# A nanobody against a WXG100 family type VII secretion target

The target was a WXG100 family type VII secretion target from Pseudonocardia.

Target sequence: MTDYPPATMRVSPRALPAMRAAYDRALDDLGAELRALRDVGHLAGPWLGDPVSQETFEFYNRRVMDAPDGPYHALLAYEAELVRVRDQLATMEADYRRTEGENVELWGRRL

Starting nanobody, numbered sequentially along the chain: EVQLVESGGGLVQAGGSLRLSCVASGIDLNGRVMAWYRQPPGNERDWVATINYARTDYADSVKGRFTVSRDNAKNTLYLQMNSLEPEDTATYYCWDHTARIWGQGTLVTVSS

Predicted structure:
């Protein structure tokens, strides 16, 4: 397996922790958005007292959240791609740290 | 050339369990967005569960009773169904988001 992400990208070893951390934050933000989207549909259902609100809730769940070709499942596909890249960066970061730790031990220095 | 084949459906009494399988060919399931849908007799196809690289998600009606999982070595998606109810009676379909394909479906009948 290559040490580089799937995109044709060259990454400085010193930039790896910041890049991996940026992906972690993006995944956290996306995860929060995905949970909020599901919660909107869930919370709205028990509270609907009028036909317009009930129709809006049903459309949201069926077309936005549940539909196989809808926006929620598209966001899940995007999340899967971000995880793939983050995991590759994390692997590269771990390999770099191991190599650097071995060099520090050999020369008697710590970073 | 991508194909999904569901199996494991059948007749089961209320309270019982059943495991559905969806064997994929022409794609590698690892990390893909895959889902289970079901179509009760005379009704539209309803979402049941979805799995991707990071998470699983379930319809409220099945949460806590159904578990979606996959075995990448066997290129197979599973739906473990516990505490089955007559309302779970439906044809269950496997869906792959990337390829935009359905399987042929497997019928589950839950008797009271």
């Amino acid at each position: 397996m290559t040490d580089y992400p799937p995109a044709t990208m060259r990454v400085s070893p010193r930039a790896l922790p910041a890049m991996r951390a940026a992906y972690d934050r993006a995944l956290d933000d996306l995860g929060a958005e995905l949970r909020a989207l599901r919660d909107v549909g869930h919370l709205a259902g028990p509270w609907l007292g009028d036909p317009v609100s009930q129709e809006t809730f049903e459309f949201y769940n069926r077309r936005v959240m549940d539909a196989p070709d809808g926006p929620y499942h598209a966001l899940l596909a995007y999340e899967a791609e971000l995880v793939r890249v983050r995991d590759q960066l994390a692997t590269m970061e771990a390999d770099y740290r191991r190599t650097e730790g071995e060099n520090v031990e050999l020369w008697g220095r710590r970073l | 050339e991508v194909q999904l084949v569901e199996s494991g459906g059948g007749l089961v009494q209320a309270g019982g369990s059943l495991r559905l399988s969806c064997v994929a060919s022409g794609i590698d399931l690892n990390g893909r967005v895959m889902a289970w849908y079901r179509q009760p007799p005379g009704n539209e196809r309803d979402w049941v569960a979805t799995i991707n690289y990071a998470r699983t998600d379930y319809a409220d009606s099945v949460k806590g009773r159904f578990t979606v999982s996959r075995d990448n070595a066997k290129n197979t998606l599973y739906l473990q169904m516990n505490s089955l109810e007559p309302e779970d009676t439906a044809t269950y379909y496997c869906w792959d988001h990337t390829a935009r394909i359905w399987g042929q479906g497997t019928l589950v009948t839950v008797s009271s």

All structures and outcomes described here were predicted by a structural model, and none was measured.

## CDR2 and its neighbouring loops

The first step changed the binder's valine 33 to tyrosine, arginine 55 to threonine and aspartate 57 to glutamate. This binder was predicted to fall far short of its parent, the best design so far, and no reliable pose emerged. Val33 in CDR1 had rested against target Leu76 and Ala77, while Arg55 and Asp57 in CDR2 had formed salt bridges with target Glu79 and Arg38, respectively. Crowding or disturbed charge pairing could have been responsible.

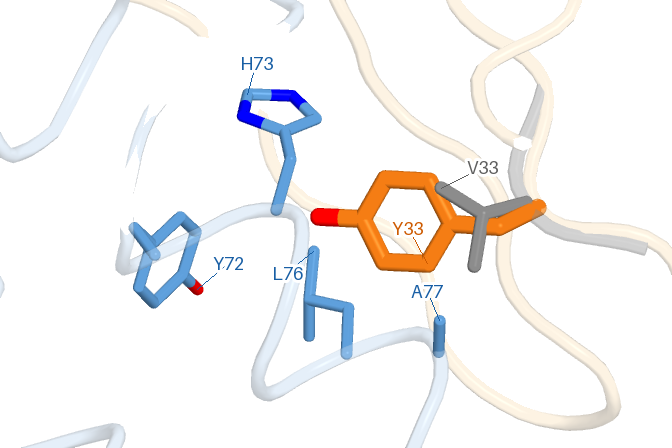
Valine 33 to tyrosine on the parent's pose, with the old side chain gray, the new one orange, and target Tyr72, His73, Leu76 and Ala77 blue. In every panel, a dashed line is a polar contact in that particular model; the discussion ignores those that don't recur across predictions.

Under step 2's edits, glycine 31 to leucine, alanine 54 to proline and arginine 100 to serine, predicted binding was far worse, with no dependable pose. Binder Gly31 and Arg100 had only grazed the target, whereas Ala54 had leaned on target Glu79. Removing glycine and adding proline both restrict the backbone, so the loops may have changed shape.

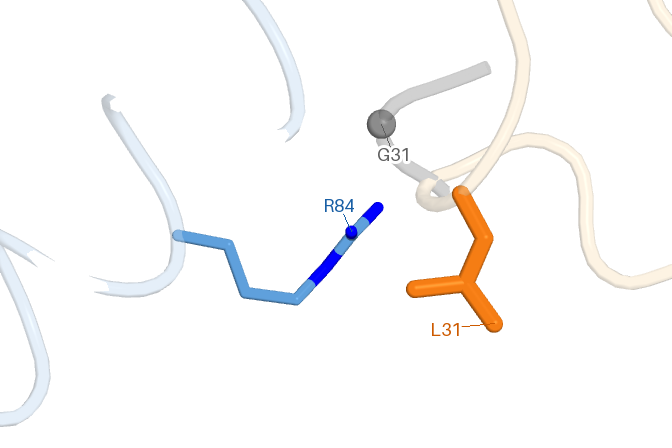
Glycine 31 to leucine on the parent's pose, near target Arg84.

Once step 3 changed alanine 54 to serine, arginine 55 to isoleucine and histidine 97 to phenylalanine, the binder was expected to grip more loosely. Ser54 made no steady contact, and Ile55 merely brushed target Arg38, giving up the salt bridge to Glu79. In CDR3, Phe97 kept the contact with target His73 and added Pro68, but binder Asn52 and Asp60 lost hydrogen bonds. The new packing apparently did not repay the polar losses.

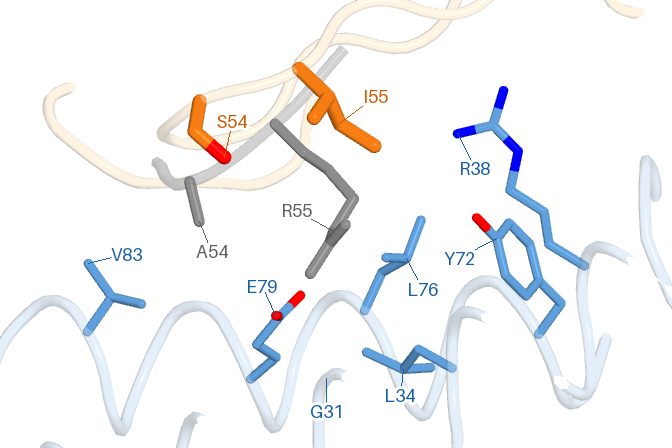
Arginine 55 to isoleucine and alanine 54 to serine, with target Arg38, Leu76 and Glu79.

## The helix bearing target His73 and Glu79

Given threonine 50 to asparagine, asparagine 52 to methionine and arginine 100 to lysine in step 4, the nanobody was predicted to bind far worse. Its Thr50 had hydrogen-bonded to target His73, and its Asn52 to target Glu79 and the Leu76 backbone. Methionine is longer and cannot donate such bonds, although the uncertain pose left the cause open.

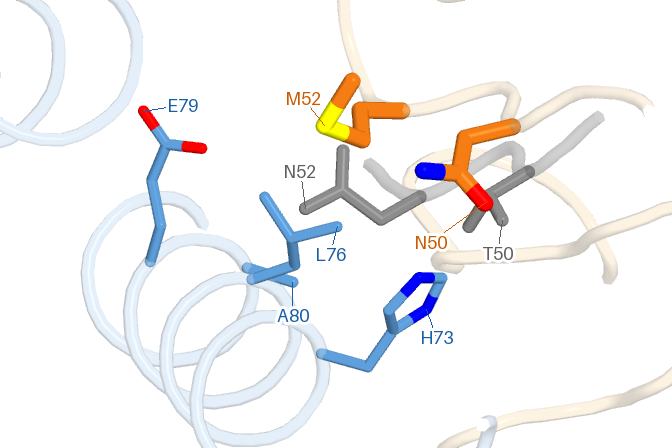
Asparagine 52 to methionine and threonine 50 to asparagine, with target His73, Leu76 and Glu79.

In step 5, valine 33 to alanine, tyrosine 53 to histidine and arginine 55 to isoleucine rendered the modelled binder far less sticky, and it could not be placed reliably. Its Tyr53 had covered target Ala80 and Val83 and hydrogen-bonded to Asp87. Shortening all three side chains may have withdrawn too much contact from this helix.

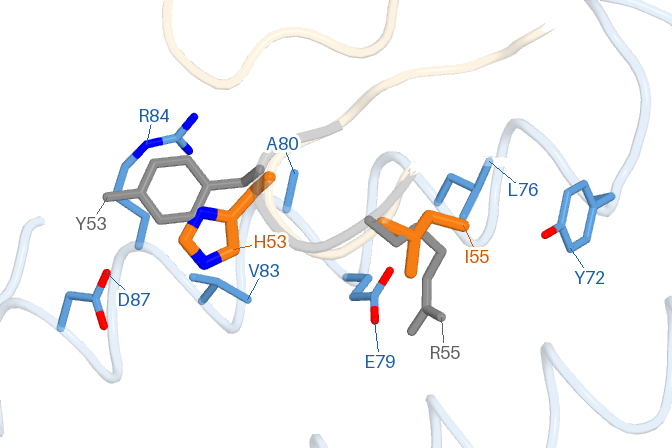
Arginine 55 to isoleucine and tyrosine 53 to histidine on the parent's pose, with target Leu76, Glu79, Val83 and Asp87.

The step 6 binder, with threonine 50 to alanine, asparagine 52 to leucine and histidine 97 to serine, was predicted to underperform the parent badly. Its position was unresolved. Binder Thr50 and His97 had both pressed against target His73, so shrinking them plausibly left that ring unsupported, while leucine could not replace Asn52's hydrogen bonds.

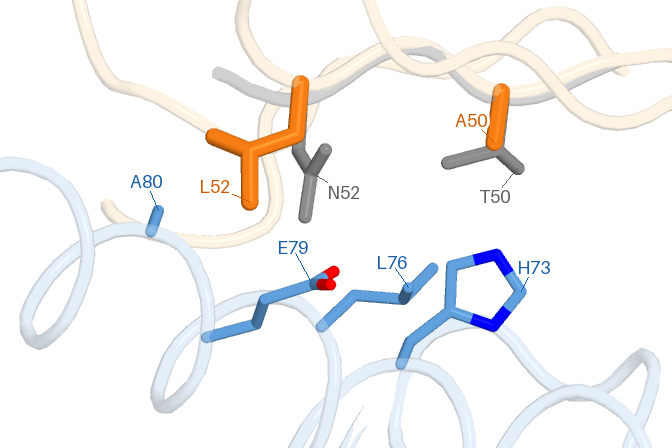
Asparagine 52 to leucine and threonine 50 to alanine on the parent's pose, with target His73, Leu76 and Glu79.

## CDR3 and the loop at target Pro68

Under asparagine 52 to aspartate, histidine 97 to leucine and arginine 100 to tyrosine in step 7, computed binding was far worse. No trustworthy pose showed the new contacts. Aspartate resembles asparagine in shape, but it would have put a negative charge beside target Glu79, making repulsion one possible cause.

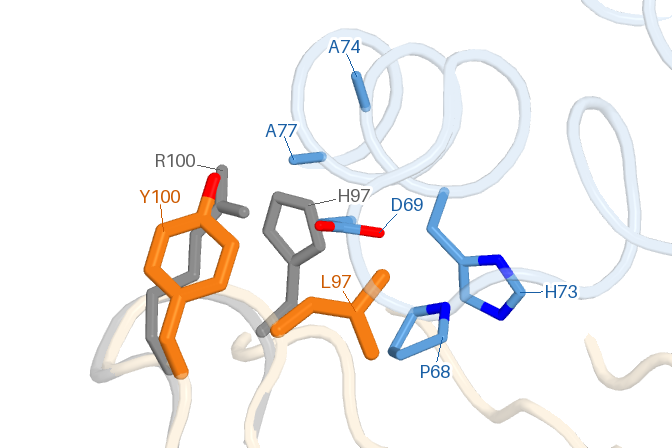
Histidine 97 to leucine and arginine 100 to tyrosine on the parent's pose, with target Pro68, Asp69 and His73.

Once step 8 changed asparagine 52 to tyrosine, tryptophan 95 to isoleucine and histidine 97 to leucine, the expected grip was far looser and the pose uncertain. Binder Trp95 had lain against target Pro68, and His97 against target His73. Flat aromatic faces suit both target rings, so losing them may have compounded the effect of extra bulk at binder position 52.

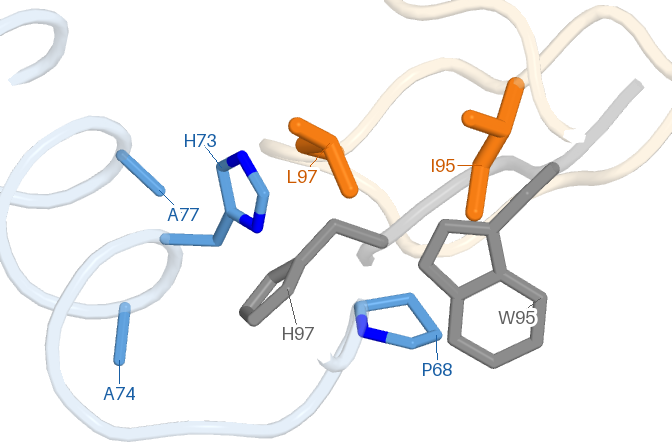
Histidine 97 to leucine and tryptophan 95 to isoleucine, with target Pro68 and His73.

Given threonine 50 to proline, histidine 97 to tyrosine and arginine 100 to leucine in step 9, the nanobody was expected to bind far worse, and no clear pose resulted. Proline could not supply Thr50's hydrogen bond to target His73 and may have distorted the binder's strand. The larger tyrosine might also have crowded that histidine.

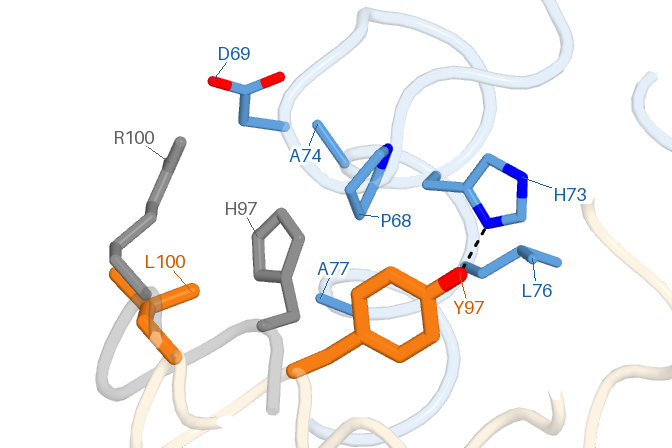
Histidine 97 to tyrosine and arginine 100 to leucine, with target Pro68, Asp69 and His73.

## CDR2 between target Arg38 and Glu79

Step 10 changed threonine 50 to valine, arginine 55 to tyrosine and arginine 100 to valine, and predicted affinity was roughly maintained. In a shifted pose, Val50, similar in shape to threonine, met target Pro68 and His73. Tyr55 lay against target Arg38, Tyr72 and Leu76, and Val100 made no lasting contact. Binder Arg32 gained a salt bridge to target Glu81, while binder Tyr37 lost its hold on target Asp66 and Pro68. Gains and losses seemed to cancel, and the starting design remained the parent.

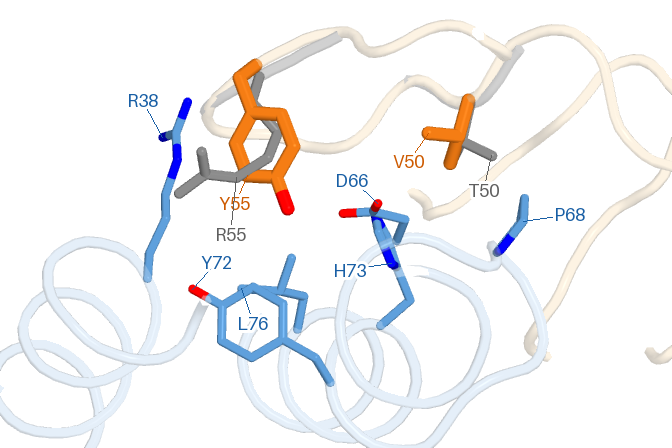
Arginine 55 to tyrosine and threonine 50 to valine, with the parent laid onto the new pose beside target Arg38, Pro68, Tyr72 and His73.

In step 11, glycine 31 to tyrosine, arginine 55 to lysine and histidine 97 to leucine made the binder less sticky in the prediction. Tyr31 reached target Val83, Arg84 and Asp87, Lys55 preserved the salt bridge to target Glu79, and Leu97 still touched target His73. However, binder Val33 and Thr50 lost some packing, and Asn52 lost its bond to the target backbone. Contact at the rim may have come at the centre's expense.

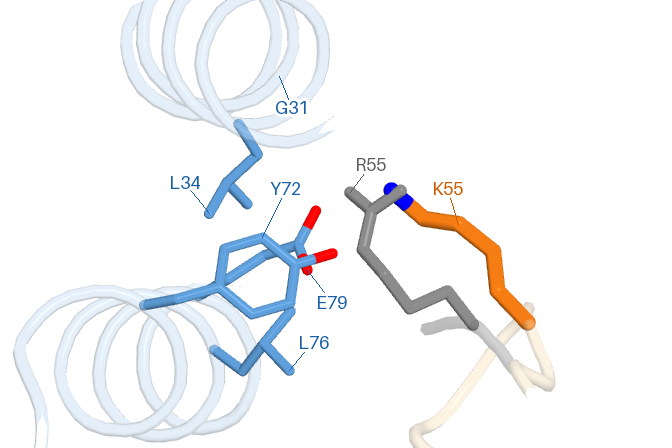
Arginine 55 to lysine, with target Leu34, Tyr72, Leu76 and Glu79.

The step 12 binder, with asparagine 52 to methionine, alanine 54 to valine and aspartate 57 to glutamate, was computed to trail the parent by a wide margin and lacked a settled pose. Its Asp57 had paired with target Arg38 and hydrogen-bonded to Tyr72. Charge was conserved, but every edit added bulk, suggesting that CDR2 no longer fitted.

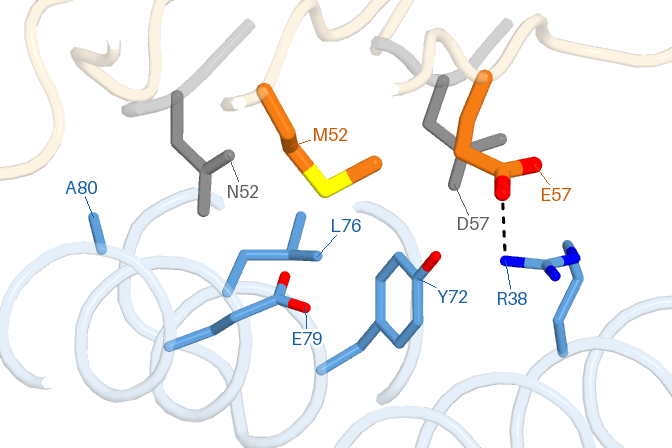
Asparagine 52 to methionine and aspartate 57 to glutamate, with target Arg38, Tyr72 and Glu79.

Under glycine 31 to valine, aspartate 57 to phenylalanine and arginine 100 to tyrosine in step 13, predicted binding was far worse, with no credible pose. Of the replaced residues, only Asp57 had been firmly engaged. Phenylalanine could not reproduce its polar bonds to target Arg38 and Tyr72, a plausible but unisolated cause.

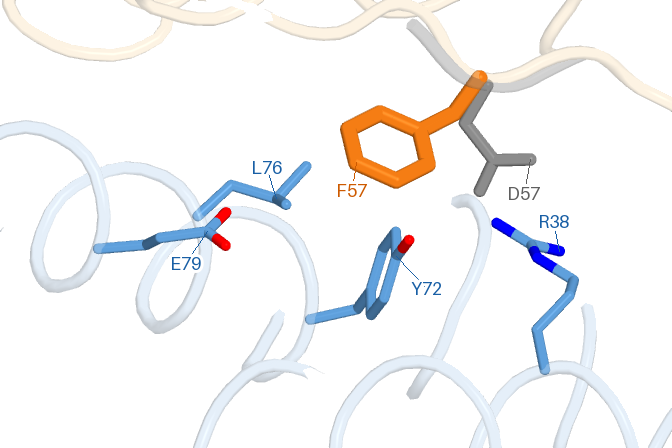
Aspartate 57 to phenylalanine on the parent's pose, with target Arg38 and Tyr72.

Once step 14 changed leucine 29 to isoleucine, asparagine 52 to glycine and arginine 55 to isoleucine, the binder was expected to grip more tightly, and it became the parent. Neither Ile29 nor Gly52 steadily touched the target. Ile55 gave up the salt bridge to target Glu79, removed a positive charge near target Arg35, and nestled among target Leu34, Arg35, Arg38 and Leu76. Leucines and the carbon stems of arginines suit such a nonpolar side chain.

Binder Tyr53 now hydrogen-bonded to target Arg86, while Asp57 lost its salt bridge but stayed against target Arg38. Ile55 had also appeared in the poorer designs of steps 3 and 5, so context evidently mattered. Perhaps Gly52 let the loop settle differently, although no variant separated these edits.

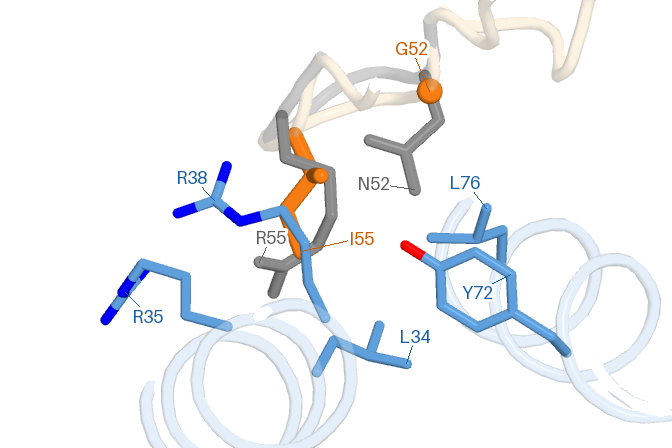
Arginine 55 to isoleucine and asparagine 52 to glycine, with the earlier binder laid onto the new pose beside target Leu34, Arg35, Arg38 and Leu76.

Given aspartate 57 to leucine, tyrosine 58 to glutamine and histidine 97 to leucine in step 15, the nanobody was predicted to bind far worse than its new parent, and its placement was doubtful. Asp57 had hydrogen-bonded to target His42 and Tyr72, Tyr58 had skimmed that same His42, and His97 had touched target His73 and Ala77. Leucine's inability to replace the aspartate's bonds may have contributed.

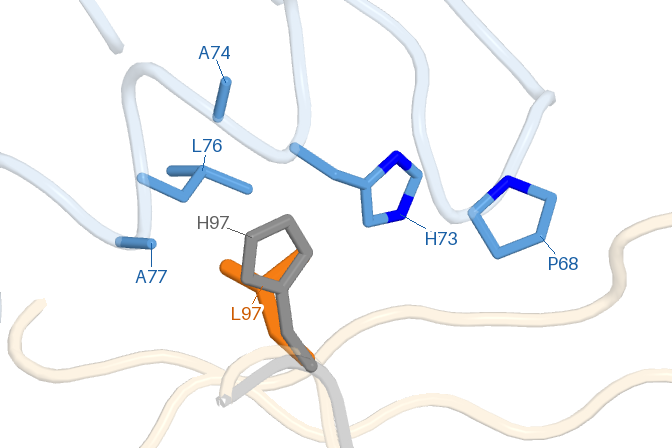
Histidine 97 to leucine on the parent's pose, with target Pro68, His73 and Ala77.

Step 16 changed tyrosine 53 to phenylalanine, isoleucine 55 to serine and aspartate 57 to alanine, and predicted affinity decreased. Phe53 still met target Val83 but lacked the hydroxyl that had bonded to Arg86. Ser55 only grazed target Leu76, and Ala57 touched target Arg38 without bonding to His42 or Tyr72. Each edit thinned the interface, so the cost was possibly shared.

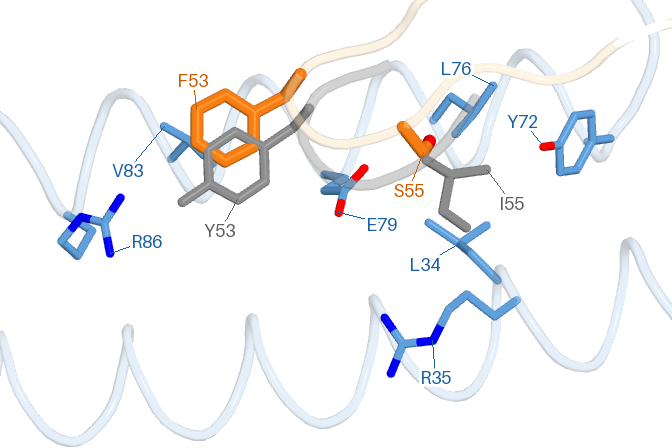
Tyrosine 53 to phenylalanine and isoleucine 55 to serine, with target Leu34, Leu76, Val83 and Arg86.

## The loops facing target Ala77 to Asp87

In step 17, glycine 31 to asparagine, alanine 54 to serine and threonine 56 to serine rendered the modelled binder stickier, and all were carried forward. Ser54 turned a glancing contact with target Glu79 into a hydrogen bond. Asn31 only brushed target Ala80, Val83 and Asp87, and Ser56 kept its backbone bond to target Arg38. The new hydroxyl offered a likely explanation, but it was not tested alone and had found no partner in step 3.

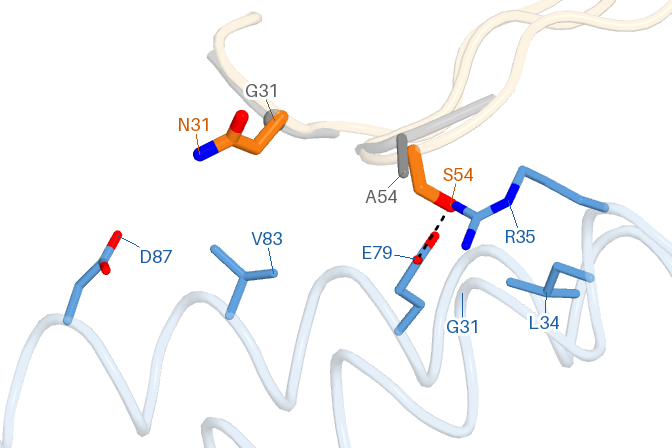
Alanine 54 to serine and glycine 31 to asparagine, with target Glu79, Val83 and Asp87.

The step 18 binder, with arginine 32 to histidine, valine 33 to alanine and threonine 98 to asparagine, roughly matched the parent in predicted binding and was not kept. His32 lightly touched target Ala80, Ala33 retained contact with target Leu76 and Ala77, and Asn98 gained a hydrogen bond to the backbone of that Ala77. Binder Glu44 lost its salt bridge to target Arg62, possibly offsetting the gains.

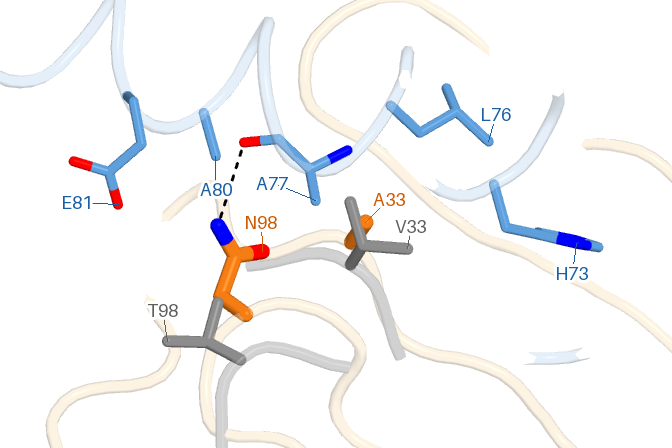
Valine 33 to alanine and threonine 98 to asparagine, with target Leu76, Ala77 and Ala80.

## The whole interface

The best design came from step 17 and carried Ile29, Asn31, Gly52, Ser54, Ile55 and Ser56. It was predicted to bind far better than the start, with moderate confidence in its interface.

Final sequence: EVQLVESGGGLVQAGGSLRLSCVASGIDINNRVMAWYRQPPGNERDWVATIGYSISDYADSVKGRFTVSRDNAKNTLYLQMNSLEPEDTATYYCWDHTARIWGQGTLVTVSS

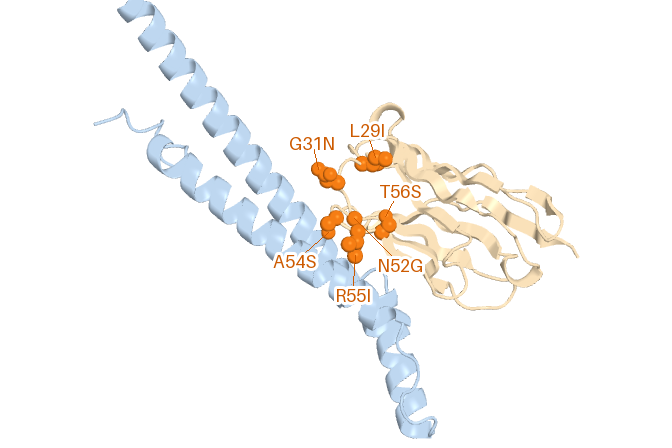
The final complex, with the target pale blue, the binder pale orange and side chains that differ from the start as orange spheres.

The predictions favored a compact CDR2, with glycine at 52 accompanying a nonpolar residue at 55 that reached target Leu34, Arg35, Arg38 and Leu76. In that setting they favored a small hydrogen-bond donor at 54 for target Glu79, tyrosine at 53 for target Val83 and Arg86, and aspartate at 57 for target His42 and Tyr72.

Elsewhere, they favored keeping a small side chain at binder position 33, Thr50 and His97 against target His73, and the aromatic Tyr37, Trp95 and Trp102 around target Pro68. Binder Trp47 added packing against target His42, Asp66 and His73, and the acidic Glu44 and Asp46 paired with target Arg62.

Because edits always came in groups, these preferences were inferences. Within that limit, the predictions favored avoiding bulky or acidic residues at binder position 52, prolines at 50 or 54, and any replacement of Tyr53, Asp57 or His97.